# Mutating an antibody Fv against a bacterial BrnT family toxin

Target, a BrnT family toxin or one domain of it: MDDGSFQWDGDKAARNVAVHGITFETARSVFRDPFALEWTDTREAYGEERYVILGMVENRLLYVVYTLRGEAIRIISARGAEPQERRRYHDDNA

Starting antibody Fv: VH: QVQLVQSGAEVKKPGASVKVSCKASGYTFTGYFIHWVRQAPGQGLEWMGYIDPEDGNTKYNEKFRGKATMTSDTSASTAYMELSSLRSDDTAVYYCARSLTLKRPFSYWGQGTTVTVSS VL: DIVMTQSPSTLSASVGDRVTITCKASQDVSFRLAWYQQKPGKAPKLLISDIKKLQSGVPSRFSGSGSGTEFTLTISSLQPDDFATYFCQQSLRLPTTFGQGTKLEIK

Predicted starting complex, target first:
């Protein structure tokens, strides 16, 4: 999928629904949370920088991994936040 | 092509108000935040706040809370900023700018609207 | 608020010179640092995002570097079109804040 602003691989999106129950269409809304936390994903060694955003979508805290393609955001994976990530979100926004 | 076209220059007296428009074209208006940025004569850039055209949600730089009011009209693909109780130190160029997310810089800007407040 | 401080405020240089402009943040801004060019009577133009990512159509003589709280914009060989005012911006936290600007003038 590529609409000029967001893009993703269709097979990865389908797998993400099967594994995590989250569509990438839902996940793109994480970028509208003004309280979202973001950091670089330093565990990845391949060719491009990866980022993590942790943000609220419809009362659900999501952990979304993405990369940049020009100005566009390419979503790689999306899952619900773990308890420690939820605490981090709350604590950093206290 | 992405364009933000702002309304023309305004000359106002102290105590008046002014409403600046920012008409967007070439993209899905509700998909992007609209920010407002002030530049006083010979000075730097100062972020005033944003509006999310999707739901009308706003956030203001605390310095401009009560001075600026940001709205949008999605049917016209237009954002607005109203400045109230104008003072001479509100004289500046006011820009609109677009971002995809709240943590990204502004790749598209309006041409600016000069507001001059003088007695 | 995160204060962004640029140096120098004014820089005089000749065509062909290598110039650097520095930007210091009052606290860590991670990778959320951008550079803009502004010419008189015009809106700012985004040159660099995420410390070092050149925007489309920006000449390769522009480069960015730095981390955390200290960042630089470098022009490797100054051209006539490069005489302008330059601003840094942090976009990690609201309010997003800009440096006070560096005016690059012809010597």
């Amino acid at each position: 999928m590529d609409d000029g602003s967001f893009q993703w691989d269709g097979d990865k999106a389908a797998r993400n629904v099967a594994v995590h129950g989250i569509t990438f269409e839902t996940a793109r809304s994480v970028f509208r949370d003004p309280f979202a936390l973001e950091w670089t994903d330093t565990r990845e060694a391949y060719g491009e920088e990866r980022y993590v955003i942790l943000g609220m979508v419809e009362n659900r805290l999501l952990y979304v991994v993405y990369t940049l393609r020009g100005e566009a955001i390419r979503i790689i994976s999306a899952r619900g936040a773990e308890p420690q990530e939820r605490r981090r979100y709350h604590d950093d926004n206290a | 092509q992405v364009q933000l076209v702002q309304s023309g220059a305004e000359v106002k007296k102290p105590g008046a108000s002014v409403k600046v428009s920012c008409k967007a074209s070439g993209y899905t208006f509700t998909g992007y935040f609209i920010h407002w940025v002030r530049q006083a004569p010979g000075q730097g850039l100062e972020w005033m706040g944003y509006i999310d055209p999707e739901d009308g949600n706003t956030k203001y730089n605390e310095k401009f809370r009560g001075k600026a009011t940001m709205t949008s009209d999605t049917s016209a693909s237009t954002a607005y900023m109203e400045l109230s109780s104008l003072r001479s130190d509100d004289t500046a160029v006011y820009y609109c700018a677009r971002s995809l997310t709240l943590k990204r810089p502004f790749s598209y800007w309006g041409q600016g609207t000069t507001v001059t407040v003088s007695s | 608020d995160i204060v962004m401080t640029q140096s120098p405020s004014t820089l005089s240089a000749s065509v062909g010179d290598r110039v650097t402009i520095t930007c210091k943040a009052s606290q860590d801004v991670s990778f959320r640092l951008a550079w803009y060019q502004q010419k008189p009577g015009k809106a700012p133009k985004l040159l660099i995002s995420d410390i070092k990512k050149l925007q489309s159509g920006v000449p390769s003589r522009f480069s960015g570097s730095g981390s955390g709280t200290e960042f630089t914009l470098t022009i490797s060989s100054l051209q006539p079109d490069d005489f302008a005012t330059y601003f840094c911006q942090q976009s990690l936290r609201l309010p997003t804040t800009f440096g006070q600007g560096t005016k690059l003038e012809i010597k």

All structures and binding effects here come from computation, not experiment. Residues are numbered sequentially along each chain, without an antibody numbering scheme.

The site spans helix, loop and strand. On the target helix, Phe31 meets heavy-chain Thr101, while Arg32 lies against heavy-chain Phe33 and forms salt bridges with heavy-chain Asp52 and Glu54. In CDR-H3, heavy-chain Leu100 rests on target Ser5, Phe6 and Ile73, and nearby residues reach target Pro34, Glu38, Leu68 and Glu71. CDR-L1 covers the target strands at Glu38, Thr40, Tyr51 and Tyr66.

Each mutant is built on the running best, initially the starting design, and compared with it.

## 1. Heavy-chain Lys103

Asparagine in place of heavy-chain Lys103 is computed to be neutral and is not kept. Both side chains lie against target Glu38, and asparagine adds a hydrogen bond to it. Other shifts may offset one another: light-chain Lys52 gains a salt bridge with target Glu49, for example, while heavy-chain Ser107 loses its hydrogen bond to target Glu71.

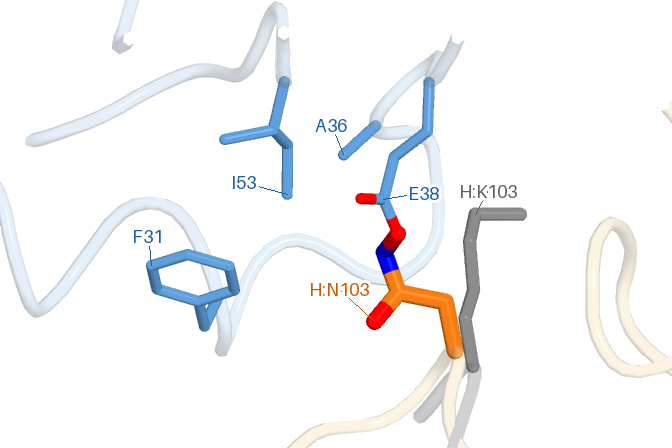
Asparagine (orange) in place of heavy-chain Lys103 (gray), with target Phe31, Ala36, Glu38 and Ile53 (blue). Dashes in these pictures mark polar contacts in a single prediction; the discussion ignores those that don't recur across predictions.

## 2. Heavy-chain Phe33

Leucine in place of heavy-chain Phe33 gives a predicted loss, so phenylalanine stays. The ring rests against target Arg32, whereas leucine finds no lasting contact. New contacts from heavy-chain Leu102 to target Arg32 and Asp33 do not compensate. A flat aromatic face probably suits arginine better than a branched side chain does.

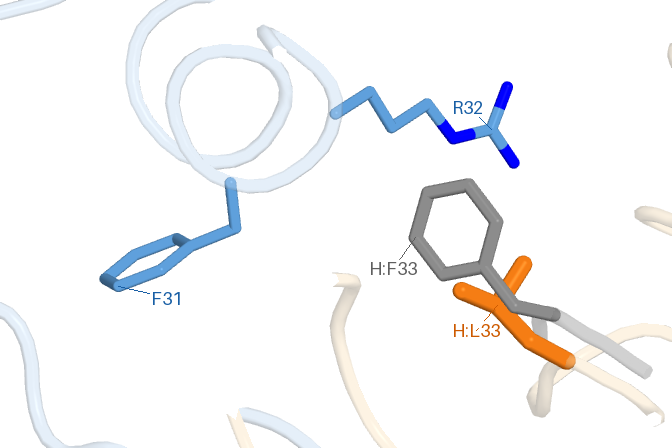
Leucine in place of heavy-chain Phe33, with target Phe31 and Arg32.

## 3. Light-chain Gln55

With asparagine in place of light-chain Gln55, predicted binding is about the same, and the running best stands. Either amide only grazes target Glu71. A few contacts appear elsewhere, including one between heavy-chain Lys103 and target Ala36, without evident benefit.

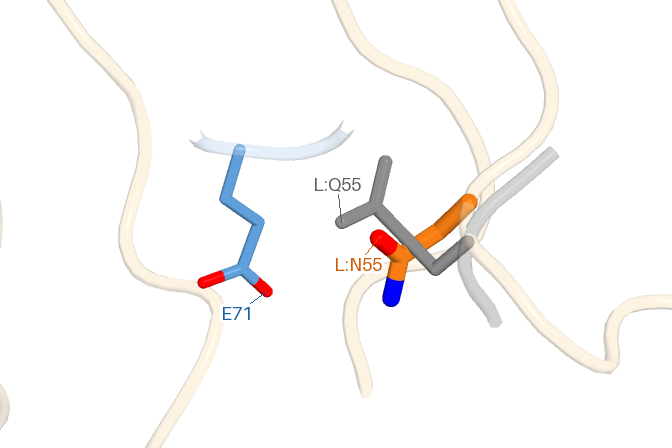
Asparagine in place of light-chain Gln55, with target Glu71.

## 4. Heavy-chain Thr30

Glutamate in place of heavy-chain Thr30 brings no appreciable predicted change and is set aside. Like threonine, it merely brushes target Arg32 and forms no salt bridge. Opposite charges need suitable distance and geometry to pair.

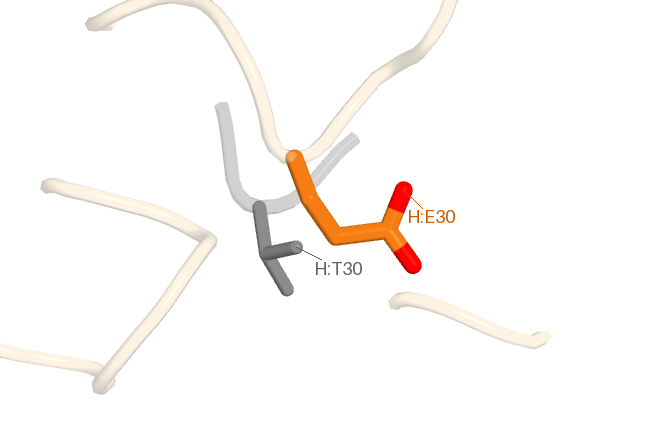
Glutamate in place of heavy-chain Thr30, with no target residue close enough to be drawn.

## 5. Light-chain Arg32

Leucine in place of light-chain Arg32 produces a large predicted gain, and this mutant becomes the running best. Arginine makes a salt bridge with target Glu38 and a hydrogen bond to target Tyr66; leucine simply sits against that glutamate.

Meanwhile, heavy-chain Lys103 gains a hydrogen bond to the target Pro34 backbone and contact with target Ala36. Heavy-chain Leu102 reaches target Arg32, which loses a backbone hydrogen bond from heavy-chain Gly31. Perhaps removing a bulky charge, costly to strip of water, lets CDR-H3 settle more closely.

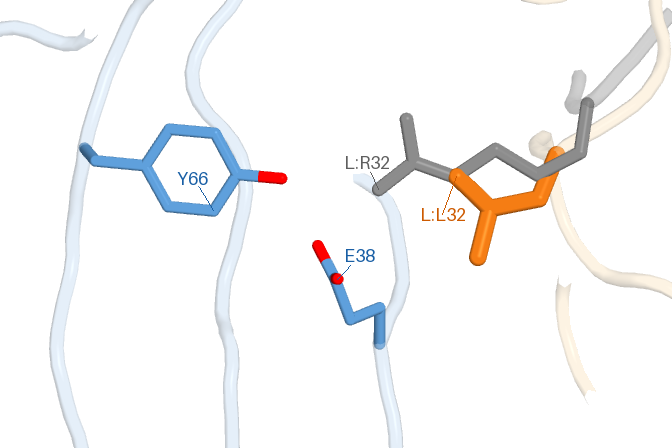
Leucine in place of light-chain Arg32, with target Glu38 and Tyr66.

## 6. Heavy-chain Thr101

Asparagine in place of heavy-chain Thr101 is computed to be strongly unfavorable and is dropped. Both residues contact target Phe31. Heavy-chain Leu102 slips off target Arg32, while heavy-chain Arg104 gains a hydrogen bond to target Tyr66. These changes hardly explain so large a loss, though threonine's compact shape and methyl group may fit better than an amide.

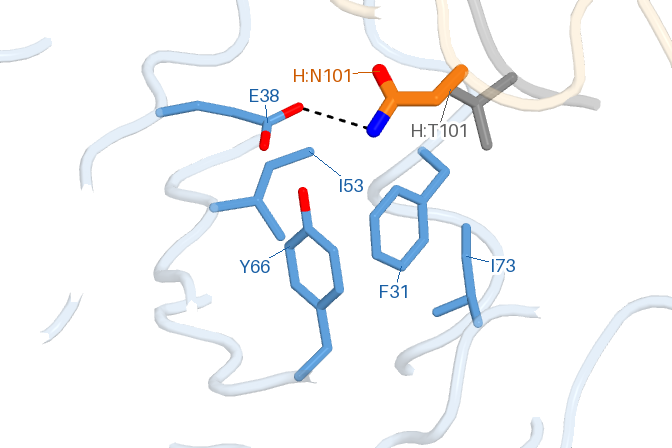
Asparagine in place of heavy-chain Thr101, with target Phe31, Glu38, Ile53, Tyr66 and Ile73.

## 7. Heavy-chain Lys103

Methionine in place of heavy-chain Lys103 causes a large predicted loss, and lysine remains. Methionine preserves the packing against target Ala36 and Glu38 but gives up hydrogen bonds to the target backbone at Pro34 and Ala36. A new salt bridge between light-chain Arg93 and target Asp92 does not rescue it. Since the side chains are similarly long, lysine's charged, hydrogen-bonding tip is probably what matters.

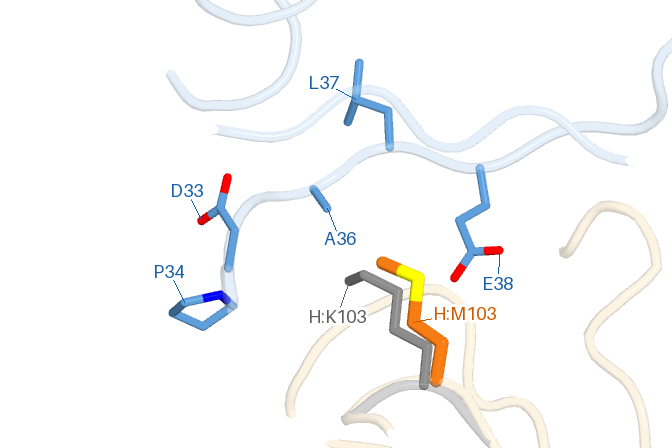
Methionine in place of heavy-chain Lys103, with target Asp33, Pro34, Ala36, Leu37 and Glu38.

## 8. Heavy-chain Lys103

Proline in place of heavy-chain Lys103 is computed to be highly unfavorable and is discarded. It retains only the contact with target Glu38, and light-chain Ser30 loses its hydrogen bond to that residue's backbone. Proline and methionine both lack a side-chain hydrogen-bond donor, whereas the tolerated asparagine has one. This suggests a need for a donor, although asparagine was tried before the light-chain mutation.

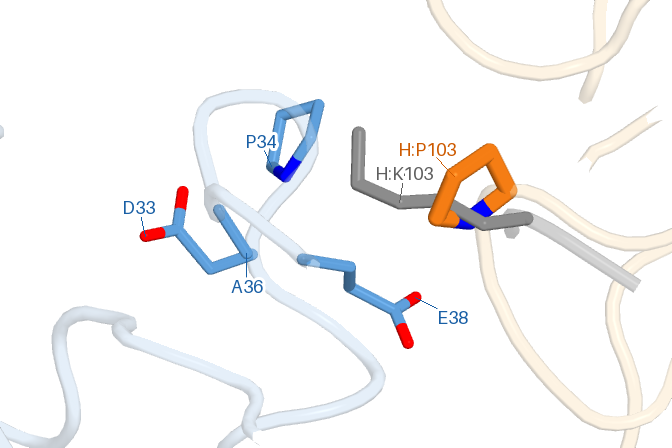
Proline in place of heavy-chain Lys103, with target Asp33, Pro34, Ala36 and Glu38.

## 9. Light-chain Ser30

For leucine in place of light-chain Ser30, the predicted loss is large, so serine is retained. Serine hydrogen-bonds to the backbone of target Glu38; leucine only skims that residue and target Trp39. Hydrogen bonds from heavy-chain Lys103 and light-chain Arg93 to the target backbone also disappear. A small polar residue may help hold the antibody in register along the strand.

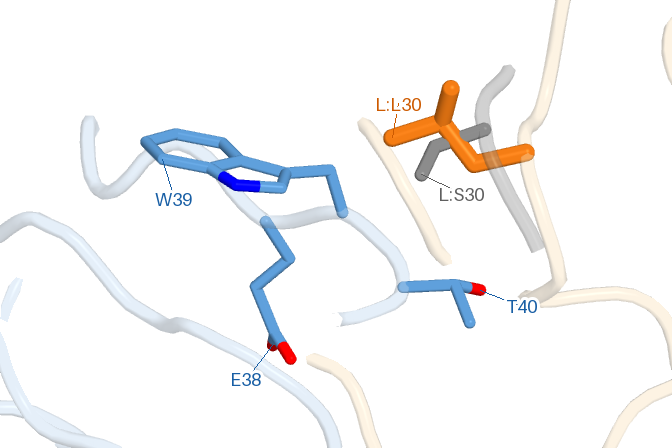
Leucine in place of light-chain Ser30, with target Glu38, Trp39 and Thr40.

## 10. Light-chain Phe31

Tyrosine in place of light-chain Phe31 is computed to be markedly unfavorable and is not adopted. Either ring lies against target Glu38, Trp39 and Tyr51, and tyrosine even adds hydrogen bonds to target Glu38 and Tyr66. The one lost contact, between light-chain Lys53 and target Leu68, offers little explanation. Accommodating the hydroxyl and removing its water may cost more than the new bonds repay.

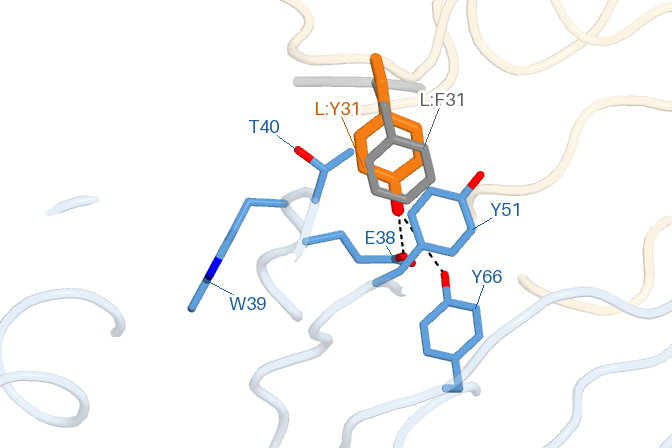
Tyrosine in place of light-chain Phe31, with target Glu38, Trp39, Thr40, Tyr51 and Tyr66.

## 11. Heavy-chain Arg98

Proline in place of heavy-chain Arg98 leaves predicted binding roughly level and is not carried forward. Arginine's salt bridge with target Glu71 vanishes, and proline makes no stable contact. Heavy-chain Lys103 also loses its bond to the target Pro34 backbone, and packing on target Leu68 thins. The contacts do not explain why this costs so little.

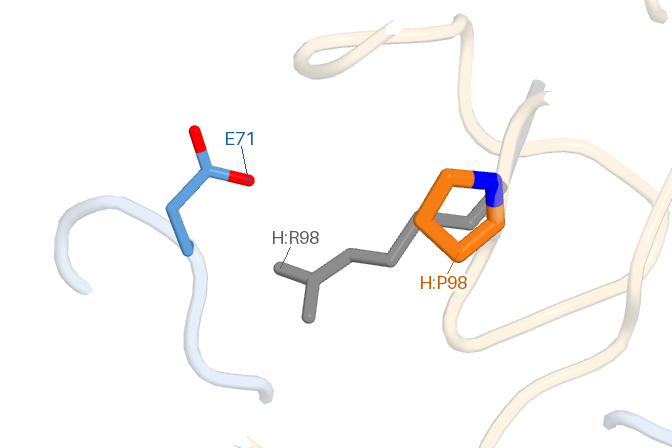
Proline in place of heavy-chain Arg98, with target Glu71.

## 12. Heavy-chain Tyr108

Histidine in place of heavy-chain Tyr108 is computed to make little difference, and the running best is unchanged. Both rings have only glancing contact with target Glu71, and no other contacts shift, as might be expected at the rim of an interface.

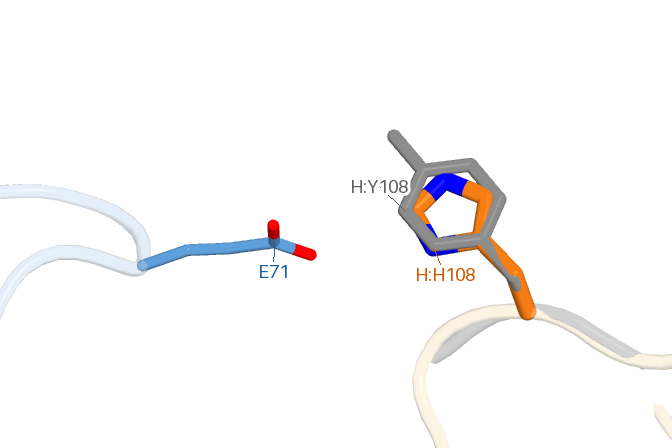
Histidine in place of heavy-chain Tyr108, with target Glu71.

## 13. Heavy-chain Leu102

Proline in place of heavy-chain Leu102 yields a predicted gain and joins light-chain Leu32 in the running best. Proline keeps leucine's contacts with target Arg32 and Pro34. The additions lie elsewhere: heavy-chain Lys59 meets target Phe35, and light-chain Leu94 meets target Pro34. Proline's compact ring restricts the backbone, which may steady CDR-H3 and let neighboring loops approach.

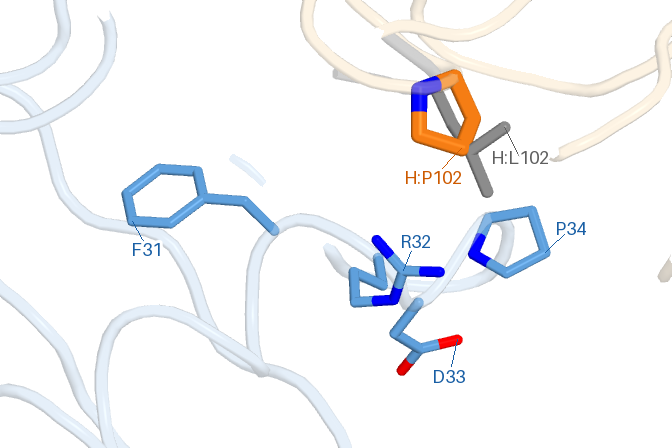
Proline in place of heavy-chain Leu102, with target Phe31, Arg32, Asp33 and Pro34.

## 14. Light-chain Lys53

Glycine in place of light-chain Lys53 gives neither a predicted gain nor a loss, and lysine stays. The mutation removes a hydrogen bond to target Tyr51 and packing against target Tyr51 and Leu68. Those contacts may only just repay the cost of immobilizing a flexible side chain.

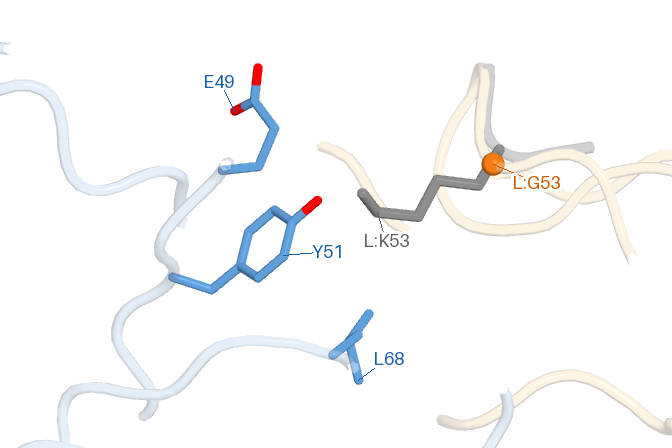
Glycine in place of light-chain Lys53, with target Glu49, Tyr51 and Leu68.

## 15. Heavy-chain Ser107

Histidine in place of heavy-chain Ser107 is computed to be about neutral and is passed over. A hydrogen bond to target Glu71 gives way to simple packing, and heavy-chain Lys59 leaves target Phe35. There appears to be room for a ring here, but no reward.

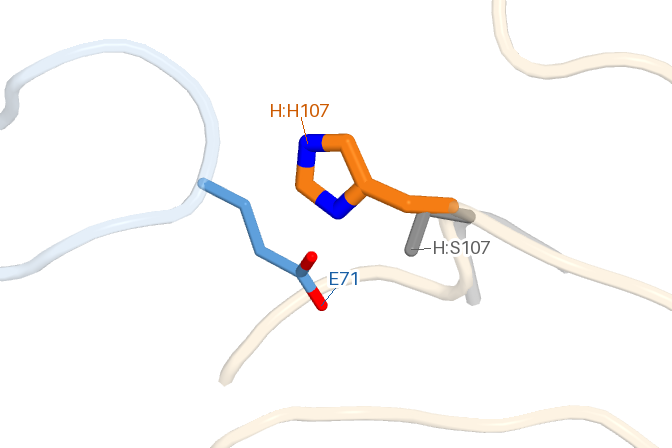
Histidine in place of heavy-chain Ser107, with target Glu71.

## 16. Heavy-chain Glu54

With tryptophan in place of heavy-chain Glu54, predicted binding holds steady, and glutamate is kept. The salt bridge with target Arg32 is lost, and tryptophan scarcely reaches that residue. Heavy-chain Asp52 still pairs with the arginine, which may make a second acid dispensable.

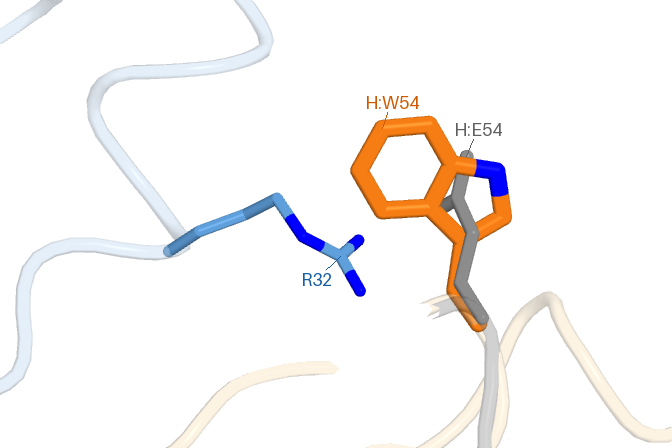
Tryptophan in place of heavy-chain Glu54, with target Arg32.

## 17. Heavy-chain Ser107

Alanine in place of heavy-chain Ser107 has no clear computed effect and is left out. The hydrogen bond to target Glu71 goes, with nothing replacing it. Together with the histidine mutant, this suggests that the bond contributes little, perhaps because water serves the glutamate equally well.

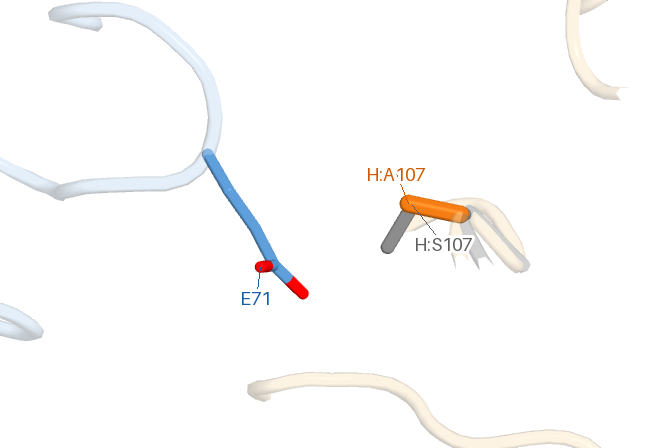
Alanine in place of heavy-chain Ser107, with target Glu71.

## 18. Heavy-chain Arg104

Proline in place of heavy-chain Arg104 leads to a large predicted loss and is rejected. Arginine leans on target Leu68, while proline has no persistent partner. Neighboring heavy-chain Lys103 loses its bond to the target Pro34 backbone and its packing against target Ala36, and heavy-chain Lys59 parts from target Phe35. This spread suggests that proline distorts the loop here.

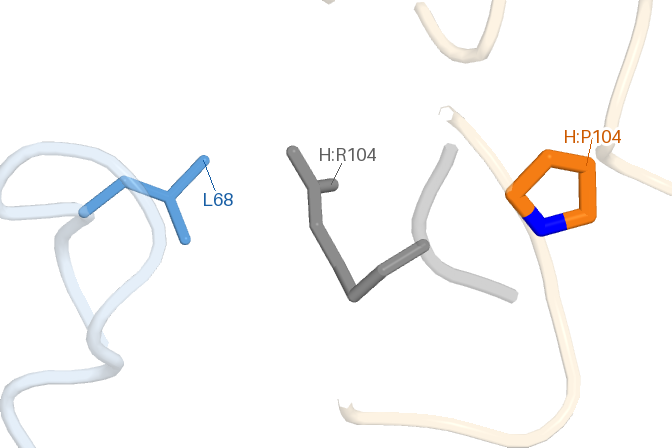
Proline in place of heavy-chain Arg104, with target Leu68.

## The final design and what the target wants

The overall best carries leucine in place of light-chain Arg32 and proline in place of heavy-chain Leu102. It shows a large predicted gain over the start, and its interface is modelled with confidence.

Final design: VH: QVQLVQSGAEVKKPGASVKVSCKASGYTFTGYFIHWVRQAPGQGLEWMGYIDPEDGNTKYNEKFRGKATMTSDTSASTAYMELSSLRSDDTAVYYCARSLTPKRPFSYWGQGTTVTVSS VL: DIVMTQSPSTLSASVGDRVTITCKASQDVSFLLAWYQQKPGKAPKLLISDIKKLQSGVPSRFSGSGSGTEFTLTISSLQPDDFATYFCQQSLRLPTTFGQGTKLEIK

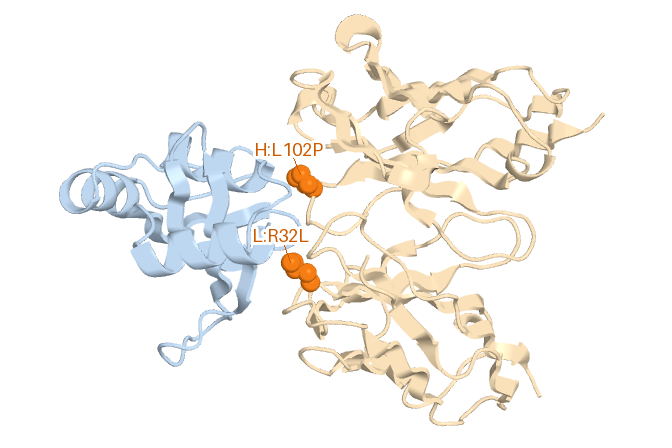
The whole final complex, with the target pale blue, the binder pale orange and the side chains that differ from the start as orange spheres.

The predictions favor an interface carried by CDR-H3 and CDR-L1 along the target stretch from Phe31 to Trp39. On the heavy chain, they favor compact Thr101 against target Phe31, rigid Pro102 against target Arg32 and Pro34, and a hydrogen-bond donor at position 103, where lysine reaches the target backbone. Heavy-chain Arg104 is preferred to proline, and aromatic heavy-chain Phe33 to leucine. Heavy-chain Leu100 and Asp52 contact the target in both the starting and final designs, but their importance is untested.

On the light chain, the predictions favor small, polar Ser30 at the target Glu38 backbone, a ring without a hydroxyl at position 31, and nonpolar leucine over arginine at position 32. Heavy-chain Glu54, Arg98 and Ser107 and light-chain Lys53 can each surrender a polar contact at little computed cost.

The changes to avoid, by these predictions, are leucine at heavy-chain 33 or light-chain 30, asparagine at heavy-chain 101, nonpolar residues at heavy-chain 103, proline at heavy-chain 104 and tyrosine at light-chain 31. Overall, they appear to favor close fit and hydrogen bonds to the target backbone over extra polar bonds to its side chains.